# Editing an antibody Fv against a DUF7673 domain-containing protein

The starting design was an antibody Fv set against a largely helical patch of a DUF7673 domain-containing protein from Pseudomonadota. All structures and binding outcomes here were predicted by a model rather than measured. Residues are numbered sequentially along each chain.

Target sequence: MAGIDLDTRAALERLIAVAQGDTGQSRHVADLLLAWINTCESGGFDPTSLWAIDDALVADSLRLITWVARNRVYPDELGYGDTFEALWRQWRAHTPLL

Starting design: VH: EVKLEESGGGLVQPGGSMKLSCATSGFTDDLKLTDWVRQSPEKGLEWVAEILSEEFNGATYYAESVKGRFTISRDDSKRRVYLQMNTLRAEDTGIYYCTGGGQFLVPFAYWGQGTLVTVSA VL: DVVMTQTPLSLPVSLGNQASISCRSSQSLLAFNGNALLHWYLQKPGQSPKLLIYKASNRFSGVPDRFSGSGSGTDFTLKISRVEAEDLGVYFCSQDYQAPFTFGSGTKLEIK

Backbone model:
Amino acid sequence: MAGIDLDTRAALERLIAVAQGDTGQSRHVADLLLAWINTCESGGFDPTSLWAIDDALVADSLRLITWVARNRVYPDELGYGDTFEALWRQWRAHTPLL
Amino acid sequence: EVKLEESGGGLVQPGGSMKLSCATSGFTDDLKLTDWVRQSPEKGLEWVAEILSEEFNGATYYAESVKGRFTISRDDSKRRVYLQMNTLRAEDTGIYYCTGGGQFLVPFAYWGQGTLVTVSA
Amino acid sequence: DVVMTQTPLSLPVSLGNQASISCRSSQSLLAFNGNALLHWYLQKPGQSPKLLIYKASNRFSGVPDRFSGSGSGTDFTLKISRVEAEDLGVYFCSQDYQAPFTFGSGTKLEIK
Repeated sequence: MAGIDLDTRAALERLIAVAQGDTGQSRHVADLLLAWINTCESGGFDPTSLWAIDDALVADSLRLITWVARNRVYPDELGYGDTFEALWRQWRAHTPLL
Repeated sequence: EVKLEESGGGLVQPGGSMKLSCATSGFTDDLKLTDWVRQSPEKGLEWVAEILSEEFNGATYYAESVKGRFTISRDDSKRRVYLQMNTLRAEDTGIYYCTGGGQFLVPFAYWGQGTLVTVSA
Repeated sequence: DVVMTQTPLSLPVSLGNQASISCRSSQSLLAFNGNALLHWYLQKPGQSPKLLIYKASNRFSGVPDRFSGSGSGTDFTLKISRVEAEDLGVYFCSQDYQAPFTFGSGTKLEIK
């Protein structure tokens, strides 16, 4: 199991909590997180979405991206499998397309 | 050992109200999602509503045919999920099942025995 | 809405023979990690539905290995390699790819 440092895990958990909400920032953060598990099928992540979220969330997002680039593990290997599938259900299955 | 038990069904007149209850037990973790599914001879199995766990702020979702009339809710301290049904119509008649998700968020993995709701003059 | 079309609607079969049930969706159900969000259920007479196969091909806990599922995209098949008397009932497919979540109309398996 890949080791995730406490600061990166805390950043991930803050991002998850935002994605579980129903705000405009929630959608942008969810798009980032869901890109980690299946970019082609889960929708892509648009980097300009970072312009639309709070600076603290941008910092958390960049920390997570950096960690993922250096560690080839998926969220289920970190214990977040069911959480990410529920995020997919919220933001892909239940969310109407524009 | 996983068990879902519905209650509260019965006969009601059109325009009336009814509240269904689902008792949940035997799950090692809190269910991340719970759904109501109804069954009638005319429409078969029909998804009605879903509620996510408190970690998702208890988000709720409804079939268009019941939106605005039905409210799904949960009380984790009692391990219960509810379906408040208002402004009932004849087409709401059917057996109502409480369902729970399984591992890896497989929907409708566990089903109760169902409770009959009859909407008739 | 995603329409789920099952065939046949009624399937008489002799005990010990193979049965095959088809489910077709009106759009692709392929989602994350290559998983098709298509599931199979059996409703025995007088009972509620029970999950058999999830995500097209995975047997749920306690389901005998004579049940198998296959397919991807829009065309899916449930097979029963050697039908037993306890297998009779109505088989449903369902999708949870896109709300509203929908079910097939059912296939009634009948023992000759």

Heavy-chain Glu50 and light-chain Asp96 formed salt bridges with target Arg89, while the light-chain CDR-L1 and CDR-L3 loops gathered around target Trp88. Target His94 lay against heavy-chain framework residues Trp47 and Tyr61. This design was the first baseline, the best design so far, on which each step was made.

## 1. Heavy-chain Leu33→Asp

With Leu33→Asp in heavy-chain CDR-H1, computed binding fell sharply. Leucine had rested against target Arg89, and the variant could not be placed reliably. Although aspartate complements arginine's charge, it may have removed useful nonpolar cover from a residue that already had acidic partners.

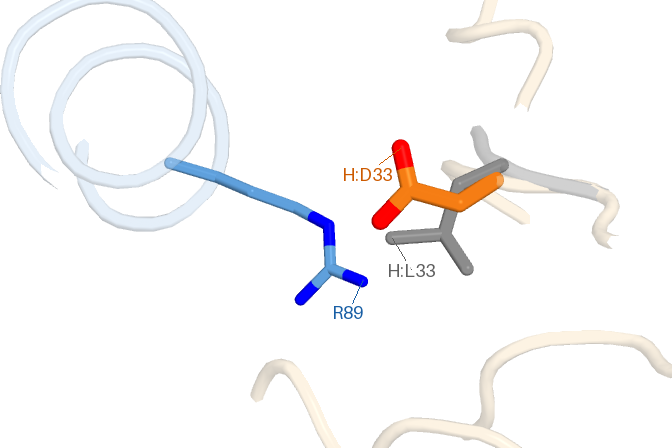
Heavy-chain Leu33→Asp is overlaid on the earlier pose near target Arg89, with the old side chain gray, the new one orange and target residues blue. Only one of the repeated predictions is pictured each time, with dashes for its possible hydrogen bonds; only those that persist from model to model count as bonds in the text.

## 2. Light-chain Ala31→Glu

Ala31→Glu in light-chain CDR-L1 scored about level with the baseline and was not kept. Alanine had touched target Trp88, whereas glutamate sat near the like charge of target Glu85. A new contact between heavy-chain Glu55 and target Gln20 may have offset any repulsion.

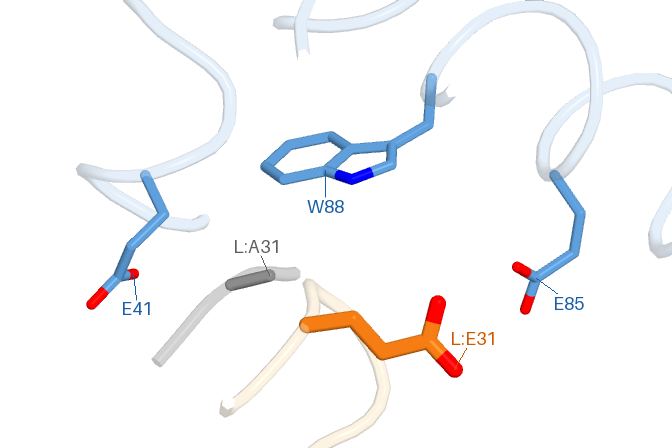
Light-chain Ala31→Glu is shown with target Glu41, Glu85 and Trp88.

## 3. Heavy-chain Glu55→Leu and light-chain Phe101→Trp

Together, heavy-chain Glu55→Leu and light-chain Phe101→Trp made the design much less likely to bind, by the model. Glu55 had only grazed target Gln20, while Phe101 in CDR-L3 had fitted against target Arg89, Ala93 and His94. No dependable pose emerged. Tryptophan may have crowded that site, but the edits were not tested separately.

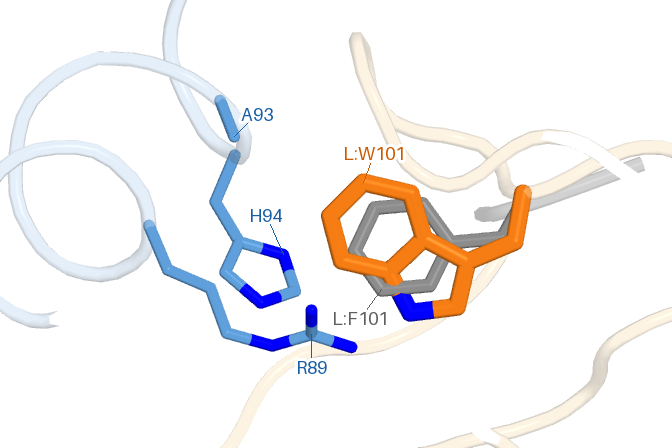
Light-chain Phe101→Trp is shown with target Arg89, Ala93 and His94.

## 4. Heavy-chain Leu105→Tyr

Computed binding was essentially unchanged by Leu105→Tyr in heavy-chain CDR-H3, so the baseline stood. Leucine had reached target Asp82, Glu85 and Ala86. Tyrosine kept only Ala86, while heavy-chain Phe56 picked up target Gln90, suggesting an even trade.

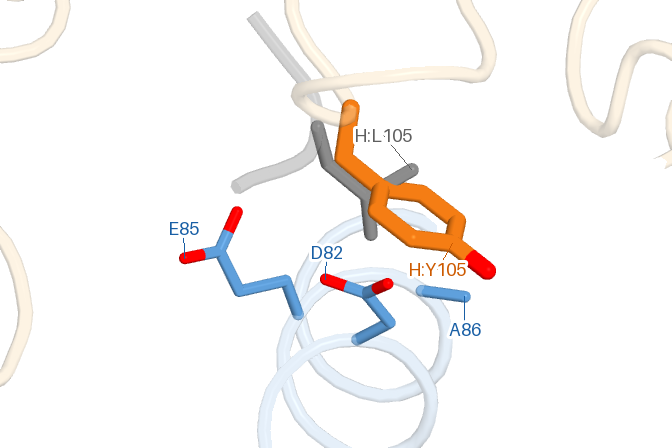
Heavy-chain Leu105→Tyr is shown with target Asp82, Glu85 and Ala86.

## 5. Heavy-chain Phe104→Ile

The heavy-chain CDR-H3 edit Phe104→Ile scored below the baseline. Phenylalanine had merely brushed target Asp82 and Glu85, yet the variant's placement was uncertain. Such marginal contacts did not explain the decline.

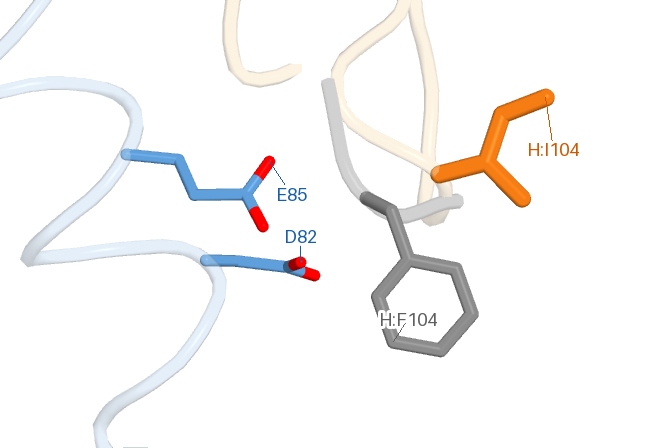
Heavy-chain Phe104→Ile is overlaid on the earlier pose near target Asp82 and Glu85.

## 6. Light-chain Ala31→Leu

Light-chain Ala31→Leu raised computed binding and became the baseline. Leucine kept alanine's contact with target Trp88 and extended to Glu85, probably filling space without the charge that glutamate had brought.

Its neighbours adjusted: light-chain Phe32 exchanged target Glu85 for Phe84, and light-chain Asn33 hydrogen-bonded to Glu85. Light-chain Leu37 and Phe101 lost touch with target Trp88 and Ala93, respectively.

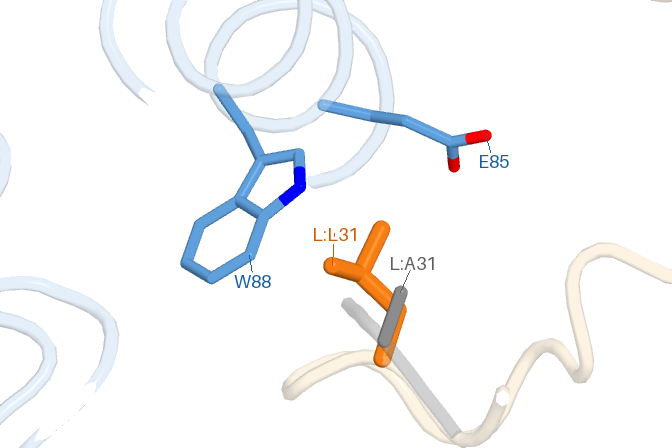
Light-chain Ala31→Leu is shown with target Glu85 and Trp88, with the old binder overlaid on the new pose.

## 7. Heavy-chain Phe56→Leu and light-chain Lys55→Arg

Pairing heavy-chain Phe56→Leu with light-chain Lys55→Arg left computed binding about where it was, and neither was retained. The smaller leucine in CDR-H2 held target Ala86 but gave up Gln20. Arginine in CDR-L2 preserved the salt bridge to target Glu85, which light-chain Phe32 also touched again. These conservative replacements appeared to be tolerated together.

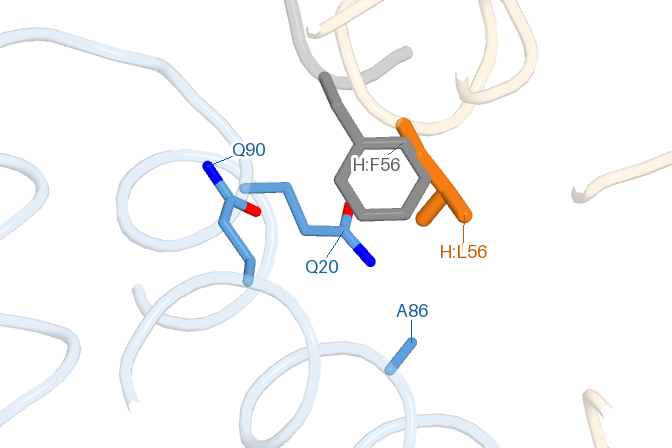
Heavy-chain Phe56→Leu is shown with target Gln20, Ala86 and Gln90.

## 8. Light-chain Asp96→Arg

After Asp96→Arg in light-chain CDR-L3, the design scored far below the baseline. Aspartate had formed a salt bridge with target Arg89, and the model found no convincing arrangement for the variant. Replacing that attraction with a bulky like charge was the probable cause.

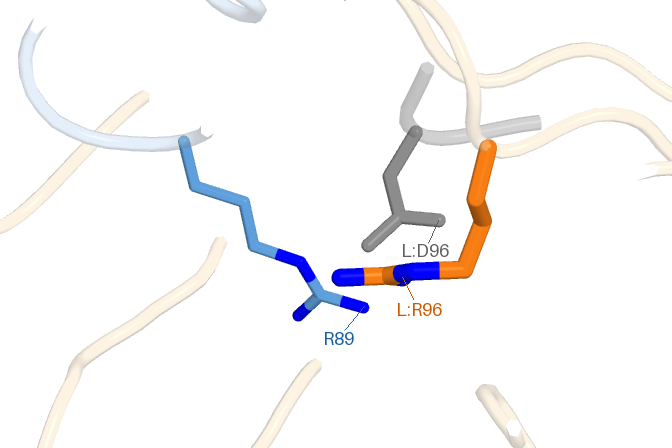
Light-chain Asp96→Arg is shown with target Arg89.

## 9. Heavy-chain Glu55→Lys

Glu55→Lys in heavy-chain CDR-H2 made binding less likely, by the model. In this baseline, glutamate hydrogen-bonded to target Gln20. Lysine scarcely reached it, and heavy-chain Phe56 lost target Ala86, suggesting that the hydrogen bond had helped seat the loop.

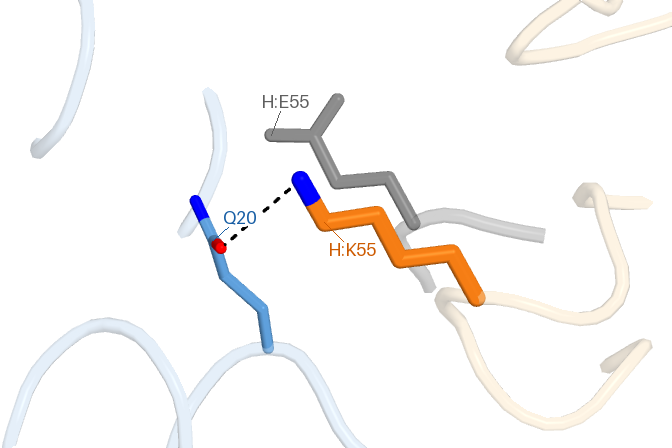
Heavy-chain Glu55→Lys is shown with target Gln20.

## 10. Light-chain Tyr97→His

Computed binding went down with Tyr97→His in light-chain CDR-L3. Both rings lay against target Trp88, so no lost contact accounted for it. The smaller, more polar histidine may have covered the tryptophan less well.

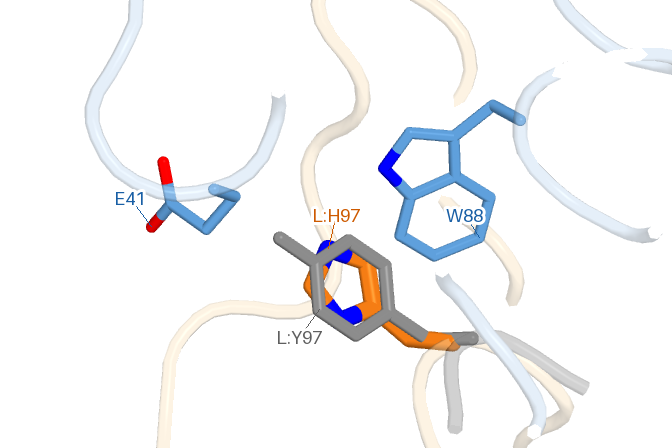
Light-chain Tyr97→His is shown with target Glu41 and Trp88.

## 11. Light-chain Tyr97→Glu and Gln98→Ala

The light-chain pair Tyr97→Glu and Gln98→Ala scored below the baseline. Where tyrosine had pressed against target Trp88, glutamate only skimmed Trp88 and Ala93. Position 98 remained marginal to target Ala93. Losing the aromatic ring would fit step 10, although neither edit was isolated.

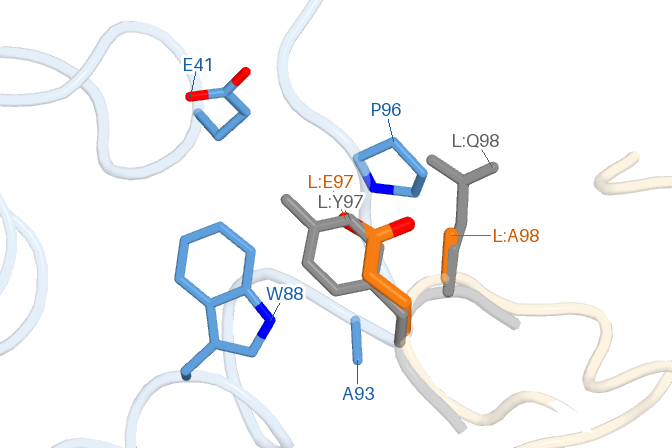
Light-chain Tyr97→Glu and Gln98→Ala are shown with target Glu41, Trp88, Ala93 and Pro96.

## 12. Light-chain Phe32→Tyr

Phe32→Tyr in light-chain CDR-L1 made the design more likely to bind, by the model, and was carried forward. The ring stayed against target Ile37 and Trp88, though it left Phe84. The added hydroxyl could account for a new hydrogen bond to the backbone of target Glu85, plausibly anchoring the ring.

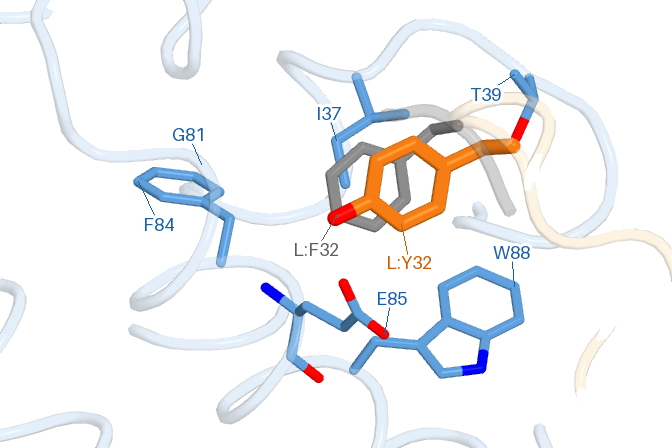
Light-chain Phe32→Tyr is shown with target Ile37, Phe84, Glu85 and Trp88.

## 13. Heavy-chain Phe104→Ile

On the updated baseline, heavy-chain Phe104→Ile made little difference to computed binding and was not adopted. Phenylalanine had grazed target Glu85, whereas isoleucine settled against Glu85 and Ala86. The contrast with step 5 suggested that this edit's effect depended on the surrounding interface.

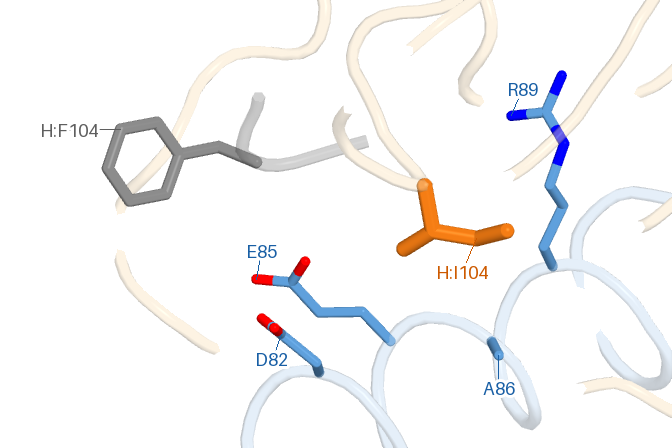
Heavy-chain Phe104→Ile is shown with target Asp82, Glu85, Ala86 and Arg89, with the old binder overlaid on the new pose.

## 14. Heavy-chain Ala59→Tyr

Ala59→Tyr in heavy-chain CDR-H2 lowered computed binding. Alanine had hardly met target Gln90. Tyrosine contacted Gln90 and target Asp22 and hydrogen-bonded to the backbone of target Gly21. These gains left the decline unexplained, and showed that added contact did not guarantee a better prediction.

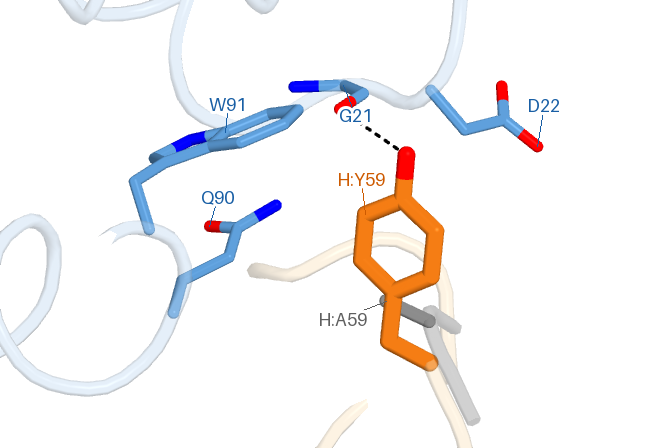
Heavy-chain Ala59→Tyr is shown with target Gly21, Asp22, Gln90 and Trp91.

## 15. Heavy-chain Glu55→Asn and light-chain Gln98→Phe

Combining heavy-chain Glu55→Asn with light-chain Gln98→Phe sent computed binding steeply down. The shorter asparagine lost glutamate's hydrogen bond and close fit with target Gln20. Phenylalanine replaced a faint contact with target Ala93 by leaning on target Pro96. The lost bond echoed step 9, but either edit could have contributed.

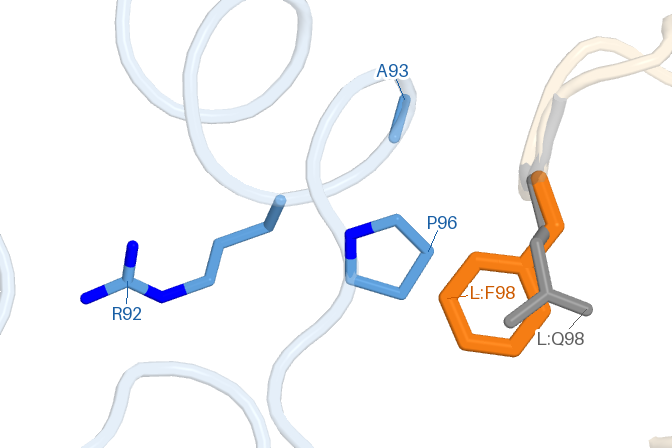
Light-chain Gln98→Phe is shown with target Arg92, Ala93 and Pro96.

## 16. Light-chain Leu31→Pro

Light-chain Leu31→Pro scored far below the baseline. Proline kept leucine's contact with target Trp88 but lost Glu85, and the pose shifted. Light-chain Tyr32 and Asn33 lost their hydrogen bonds to Glu85, and Tyr32 also left Trp88. Proline's constrained backbone probably distorted CDR-L1, outweighing contacts gained by heavy-chain Phe56 with target Gln90 and light-chain Phe101 with target Ala93.

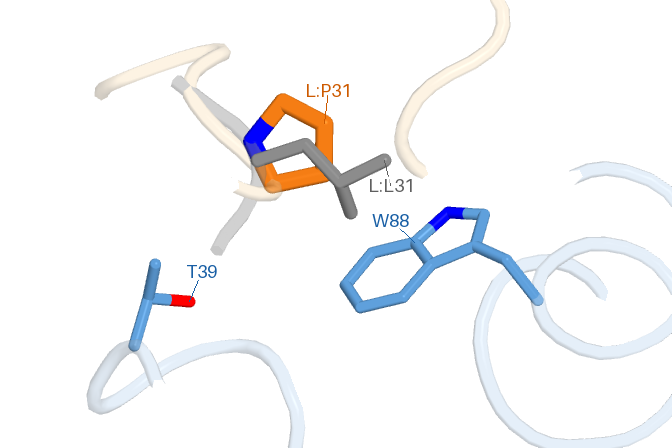
Light-chain Leu31→Pro is shown with target Thr39 and Trp88, with the old binder overlaid on the new pose.

## 17. Heavy-chain Leu52→Trp and Gly101→Ser

With heavy-chain Leu52→Trp and Gly101→Ser, computed binding went up, and both edits were kept. Leucine in CDR-H2 had just reached target Gln90, whereas tryptophan spread across target Ala86, Arg89 and Gln90. Position 101 in CDR-H3 made no consistent target contact before or after.

Elsewhere in the heavy chain, Lys32 gained a salt bridge with target Asp82, and Phe104 closed on target Glu85. Glu50, Phe56 and Leu105 lost packing against target His94, Gln20 and Ala86, respectively. The broad tryptophan ring offered the more direct explanation, but serine could have helped by shaping its loop.

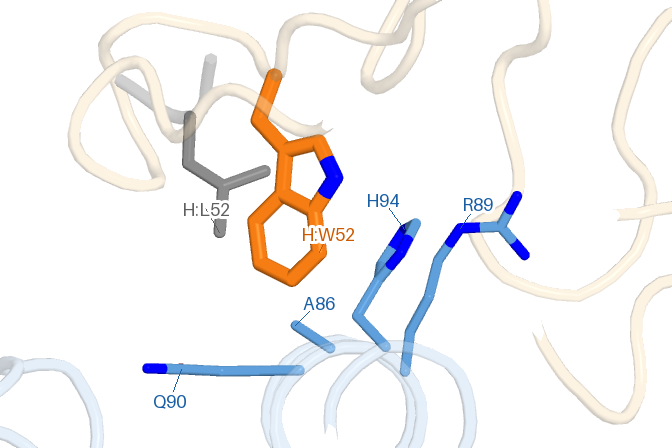
Heavy-chain Leu52→Trp is shown with target Ala86, Arg89, Gln90 and His94.

## The resulting design

The best design carried light-chain Ala31→Leu and Phe32→Tyr with heavy-chain Leu52→Trp and Gly101→Ser. Its computed binding was far above that of the start, and its interface was predicted with confidence.

Final design: VH: EVKLEESGGGLVQPGGSMKLSCATSGFTDDLKLTDWVRQSPEKGLEWVAEIWSEEFNGATYYAESVKGRFTISRDDSKRRVYLQMNTLRAEDTGIYYCTGSGQFLVPFAYWGQGTLVTVSA VL: DVVMTQTPLSLPVSLGNQASISCRSSQSLLLYNGNALLHWYLQKPGQSPKLLIYKASNRFSGVPDRFSGSGSGTDFTLKISRVEAEDLGVYFCSQDYQAPFTFGSGTKLEIK

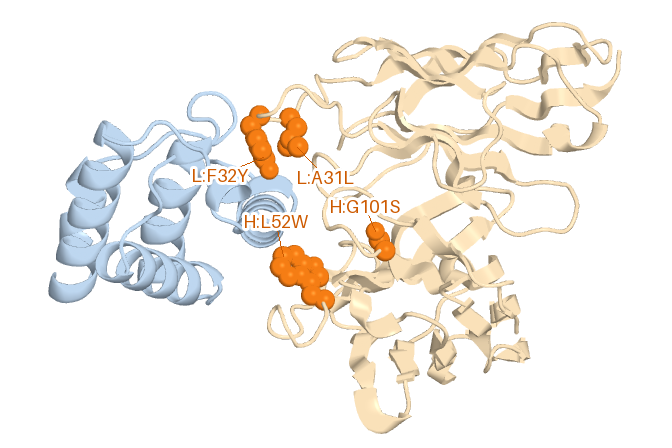
The whole final complex is shown with the target pale blue, the binder pale orange and the side chains that differ from the start as orange spheres.

## What this target wants from a binder

The predictions favored surrounding target Arg89 with both charge and nonpolar surface. Heavy-chain Glu50 and light-chain Asp96 supplied the acids, while heavy-chain Leu33, Trp52 and Phe104 and light-chain Phe101 covered the side chain. Trp52 was tested only alongside heavy-chain Ser101.

At target Trp88, they favored leucine at light-chain position 31 and tyrosines at 32 and 97. Tyr32 ended against target Ile37, Asn38 and Trp88, although its earlier hydrogen bond was not evident in the final interface. Target His94 remained held by heavy-chain Trp47, Glu50 and Tyr61, and light-chain Ala99 kept a backbone hydrogen bond with target Ala93. These contacts were never edited directly.

The predictions disfavored aspartate at heavy-chain 33, arginine at light-chain 96, proline at light-chain 31, smaller polar residues at light-chain 97 and tyrosine at heavy-chain 59. Heavy-chain 55 was best left as glutamate, since every variant replacing it scored lower, though only lysine was tested alone.